Researcher: The target is an asparagine synthetase B family protein from Bacillus cereus: MCGIAGWIDWSKDLSHEQETLKKMTDAIIHRGPDAEGHWFSKRAALGHRRLIVIDPEGGLQPMLYKDGNDTIGLTFNGEIYNYQELRKELEEKGHKFQTKSDTEVLLHAYLEWQEDCVQHLNGIFAFGIWDERFGKLMLGRDHLGVKPLFFAQRGSAILFGSELKVLLSHPFVDAEVDKEGLSEI

The starting nanobody, numbered sequentially along its chain, is: QVQLVESGGGLVQAGGSLRLSCAASGSLYSVIYRGWYRQAPGKERELVAAIYDDGSTEYADSVKGRFTISRDNAKNTVYLQMNSLKPEDTAVYYCNFIDTSRGDSVINAYNYWGKGTPVTVSS

Modeller: Every structure and outcome here is a computed prediction, not a laboratory measurement.

Researcher: Would you expect N108->V, in CDR3, to loosen the binder's hold on the target?

Modeller: No, it is predicted to tighten it. N108 only grazes the target's E115, K136, L137 and M138, whereas valine settles against E115, K136 and M138. A compact nonpolar group probably suits the methionine and the hydrocarbon stems of the charged residues better than an amide does. V108 enters the working design.

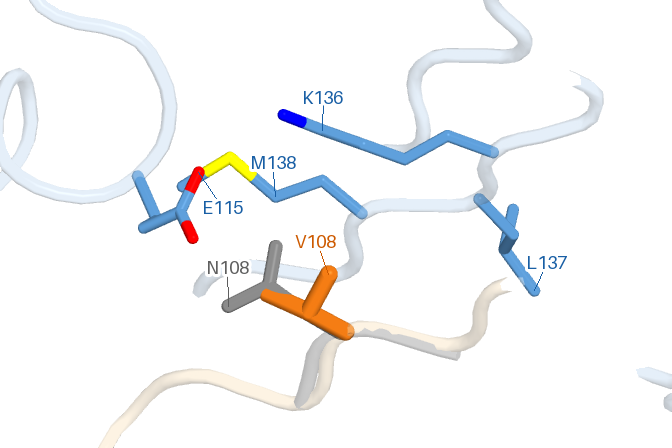
N108->V beside target E115, K136, L137 and M138, with the old side chain gray, the new one orange and the target's residues blue. Here and below, any dashes link polar atoms that lie close in one sampled model; only those that persist from model to model count as bonds in the text.

Researcher: Y33->F in CDR1: good idea or bad idea for binding?

Modeller: Neither, really. Predicted binding holds steady. Tyrosine lies against the target's loop residues G155 and S156, and phenylalanine keeps only S156. The hydroxyl appears dispensable, but removing it brings no benefit, so Y33 stays.

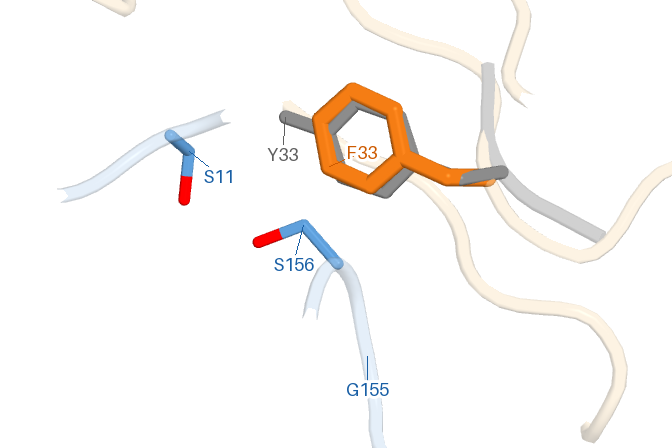
Y33->F with target S11, G155 and S156.

Researcher: Good or bad for binding: Y52->F, in CDR2?

Modeller: Neither good nor bad in the model. Tyrosine rests on target G155, and phenylalanine touches S156 as well. The ring probably supplies what contact matters, with or without its hydroxyl. We keep Y52.

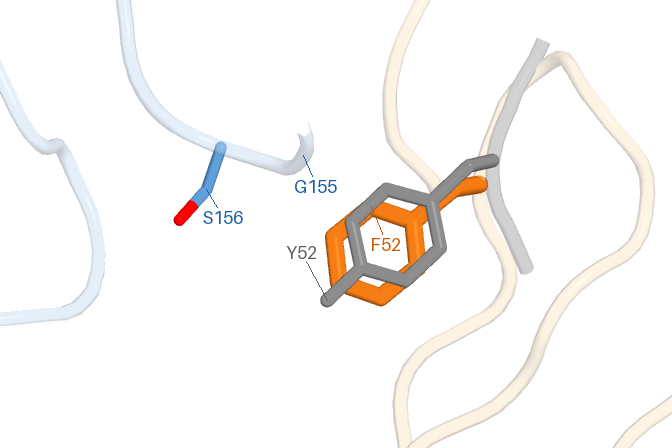
Y52->F with target G155 and S156.

Researcher: How does the candidate with N111->Y, in CDR3, compare with the working design in affinity?

Modeller: It is predicted to fall short. Asparagine sits against target W10. Tyrosine does too, and adds a hydrogen bond to that residue's backbone, so the contacts don't explain the loss. The large ring may be awkward to accommodate. N111 remains.

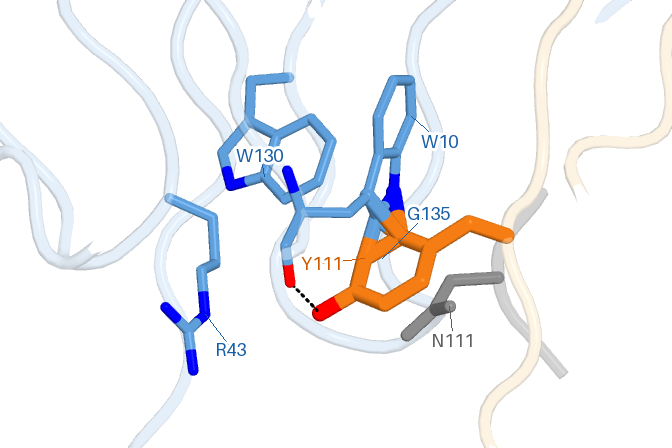
N111->Y with target W10, R43, W130 and G135.

Researcher: Would you expect I98->Q and R102->N together, both in CDR3, to loosen the hold?

Modeller: Yes, the modelled hold loosens. I98 nestles against target W10 and S156, while glutamine leaves both to touch and hydrogen bond with Q153. R102 lies against target F151 and hydrogen bonds to the backbone of E184, while the shorter asparagine hardly reaches F151. Losing cover on the two aromatic residues could be the cost, but neither swap can be singled out. Both are dropped.

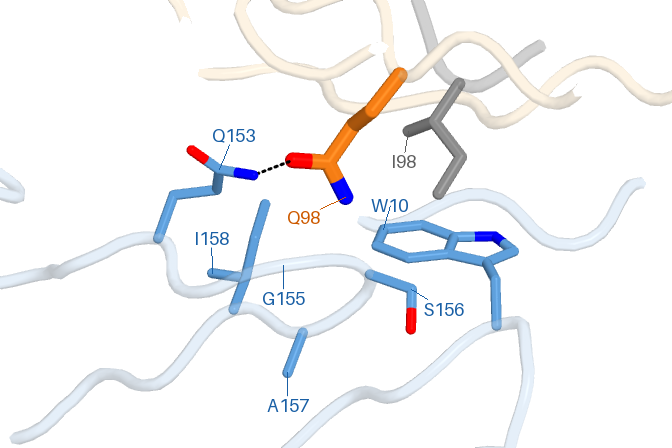
I98->Q with target W10, Q153, G155, S156, A157 and I158.

Researcher: V108->Y: good idea or bad idea?

Modeller: Bad idea; predicted binding drops sharply. Tyrosine keeps valine's contacts with target E115 and M138 and hydrogen bonds to the E115 backbone, but loses K136. This spot, where a helix meets a strand, probably fits a small branched group much better than a long ring. V108 stays.

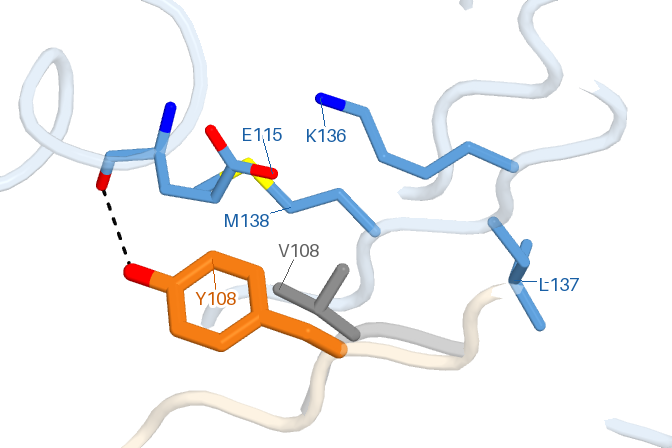
V108->Y with target E115, K136, L137 and M138.

Researcher: Good or bad for binding: Y33->D?

Modeller: Neither, by the prediction. Aspartate gives up the ring's contacts with target G155 and S156 and hydrogen bonds to Q153. That may be an even trade, or the position may contribute little. The working design is unchanged.

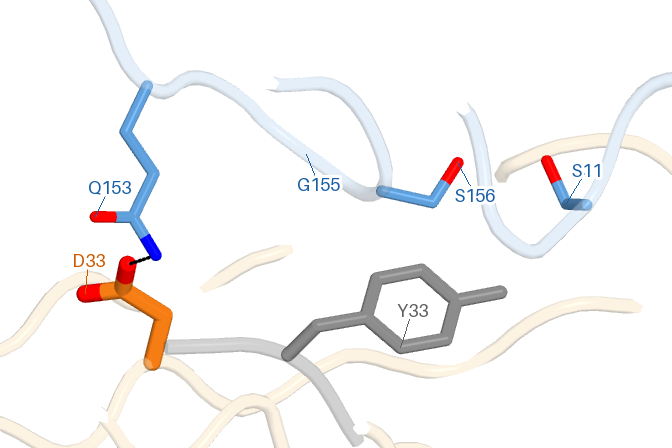
Y33->D with target S11, Q153, G155 and S156.

Researcher: How does Y33->H compare with the working design?

Modeller: It matches it closely in predicted affinity. Histidine, like phenylalanine, retains target S156 and loses G155. With aromatic, polar and acidic replacements all faring alike, position 33 looks permissive. We stay with tyrosine.

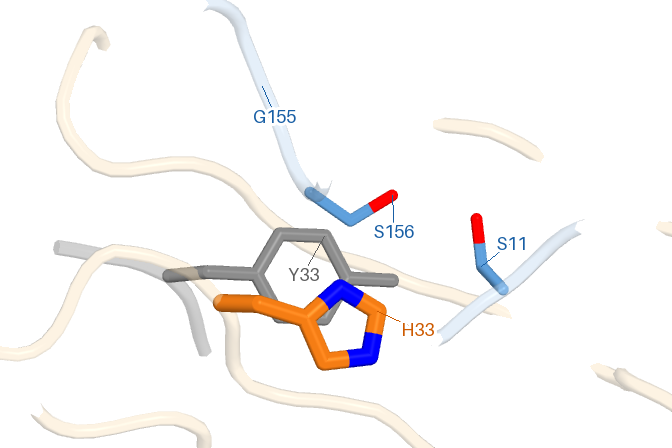
Y33->H with target S11, G155 and S156.

Researcher: Would you expect S105->N, in CDR3, to loosen the hold?

Modeller: No, the computed hold is essentially unchanged. Both residues form a backbone-to-backbone hydrogen bond with target R141, which needs no particular side chain. Asparagine also leans on R141 and H143, but that added contact from a neutral group seems worth little. S105 stays in this candidate's place.

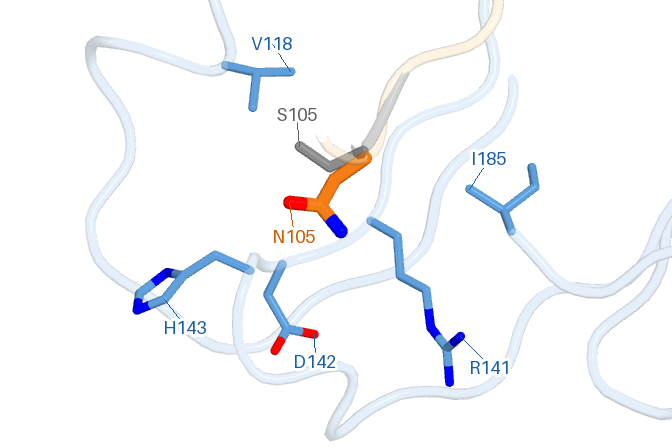
S105->N with target V118, R141, D142, H143 and I185.

Researcher: N111->I: good idea or bad idea?

Modeller: Neither, really. Modelled binding stays level. Isoleucine rests against target W10 just as asparagine does. Set beside the tyrosine result, this suggests that size matters more than polarity here. N111 is retained.

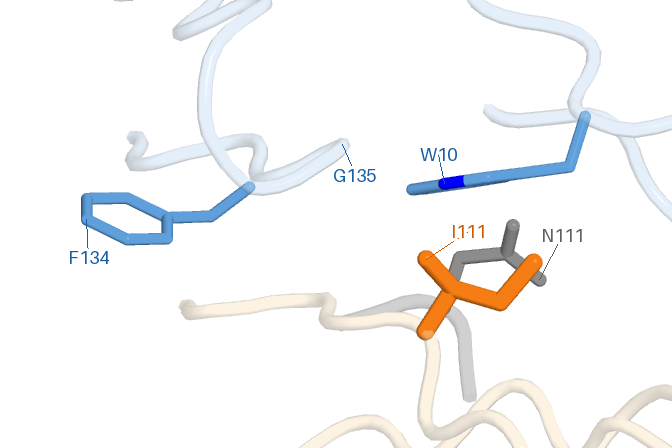
N111->I with target W10, F134 and G135.

Researcher: Good or bad for binding: Y52->W?

Modeller: Bad, the model says. Tryptophan keeps tyrosine's contact with target G155 and adds S156. Phenylalanine touches the same residues at no cost, so the contacts alone don't account for the decline. The double ring may be too bulky against this loop. Y52 stays.

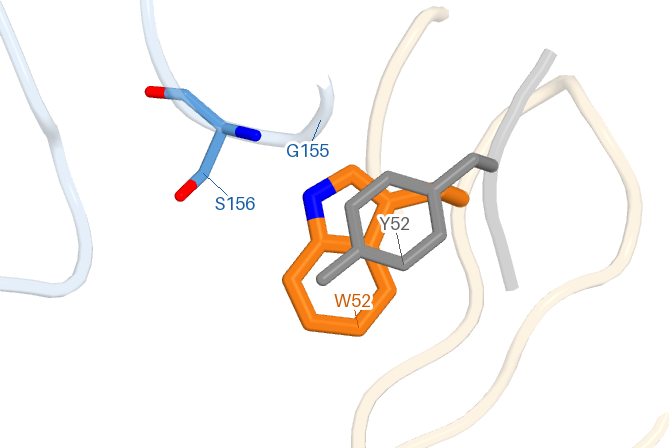
Y52->W with target G155 and S156.

Researcher: How does Y110->N, in CDR3, compare with the working design?

Modeller: It outperforms it by a wide margin in predicted affinity. Tyrosine hydrogen bonds to target E115 and lies along K136, while asparagine merely brushes K136, so the local contacts don't explain the gain. Elsewhere, binder Y33 picks up target S11, binder Y52 picks up S156 and binder N111 picks up G135, though binder I98 loses S156. Removing the ring may let the nanobody seat itself better overall. N110 joins V108 in the working design.

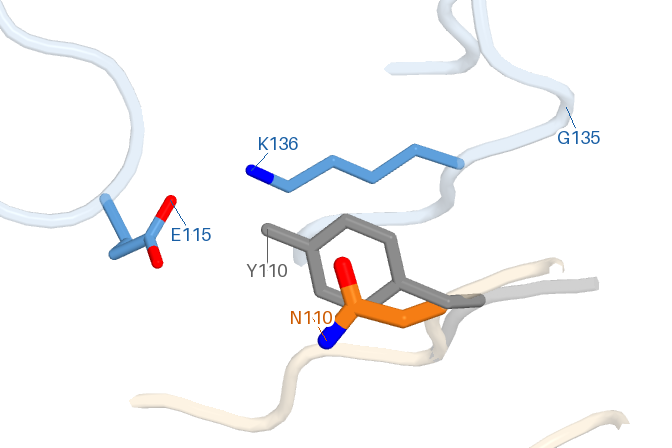
Y110->N with target E115, G135 and K136.

Researcher: Would you expect I98->Y to loosen the hold?

Modeller: Yes, the predicted hold is far weaker. Isoleucine sits against target W10, but with tyrosine the model cannot place the binder reliably, so its contacts are uncertain. The ring may be too large for the space beside W10. We keep I98.

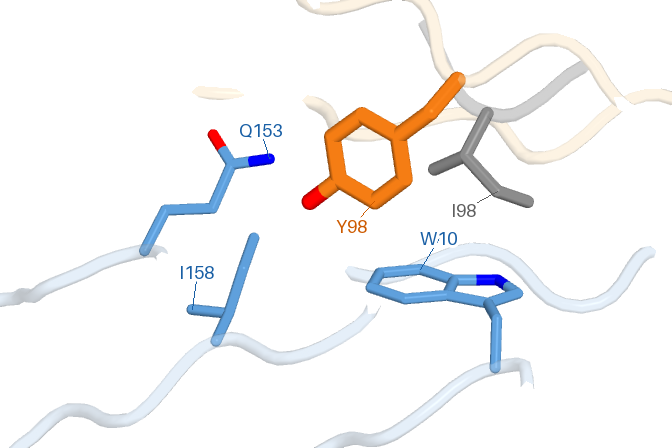
I98->Y with target W10, Q153 and I158.

Researcher: R102->Y together with S105->D: good idea or bad idea?

Modeller: Good idea, predicted affinity rises. In the working design, R102 now hydrogen bonds to the backbone of target G181, and tyrosine exchanges that for contact with F151. Aspartate preserves serine's backbone pairing with target R141 and trades a further hydrogen bond to that backbone for a salt bridge with R141 and a hydrogen bond to H143. Ring against ring and acid against base are both plausible gains, but the credit belongs to the pair. Both swaps carry forward.

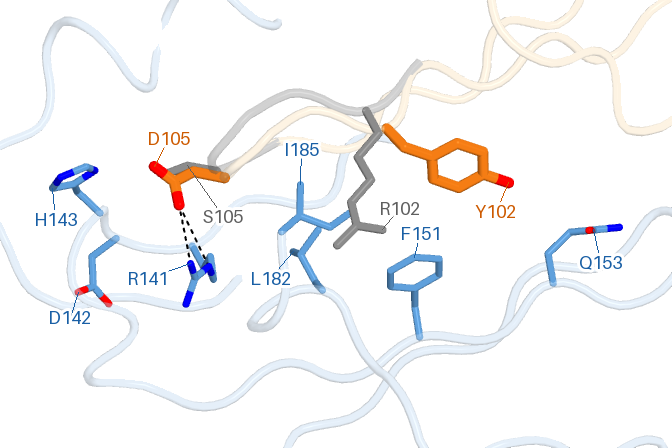
R102->Y and S105->D with target R141, D142, H143, F151, Q153, L182 and I185.

Researcher: Good or bad for binding: I107->V, in CDR3?

Modeller: Neither good nor bad, as computed. Valine keeps the backbone hydrogen bonding to target L139 and the side-chain contacts with L139 and F151, and also touches I185. Either branched side chain seems adequate for this hydrophobic patch. I107 stays.

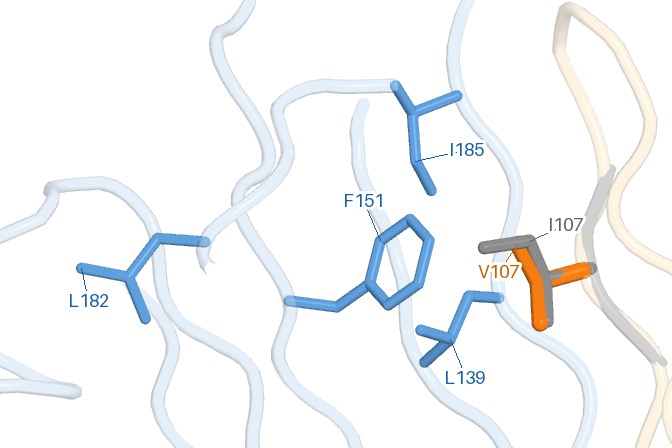
I107->V with target L139, F151, L182 and I185.

Researcher: Which design comes out best overall?

Modeller: The one carrying N108->V, Y110->N, R102->Y and S105->D. It is predicted to bind far better than the starting nanobody, and its interface is modelled with confidence.

Its sequence is: QVQLVESGGGLVQAGGSLRLSCAASGSLYSVIYRGWYRQAPGKERELVAAIYDDGSTEYADSVKGRFTISRDNAKNTVYLQMNSLKPEDTAVYYCNFIDTSYGDDVIVANNYWGKGTPVTVSS

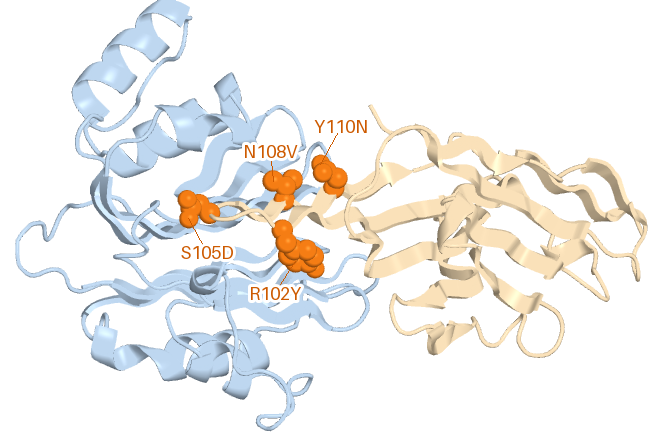
The whole final complex, with the target pale blue, the binder pale orange and the side chains that differ from the start as orange spheres.

Researcher: So what does this target want from a binder?

Modeller: The predictions favor a CDR3 that runs along a target strand, with the backbones of binder positions 105, 107 and 109 hydrogen bonding to target R141, L139 and L137. Compact nonpolar side chains fill in around it: binder V106 against target V118 and M138, isoleucine or valine at 107 against L139 and F151, and V108 against E115 and K136. Binder I98 and A109 cover target W10, helped by a medium-sized residue at 111, either asparagine or isoleucine.

They also favor asparagine over tyrosine at binder position 110 and, as a pair, tyrosine at 102 facing target F151 with aspartate at 105 facing R141 and H143. Outside CDR3, binder position 52 takes tyrosine or phenylalanine against the target's G155 and S156, and position 33 tolerates varied chemistry.

The main thing to avoid is extra bulk: tyrosine at binder positions 98, 108 or 111, and tryptophan at 52. Glutamine at 98 combined with asparagine at 102 is also disfavored. On this surface, an added hydrogen bond does not guarantee better predicted binding, and a snug fit appears to count for more.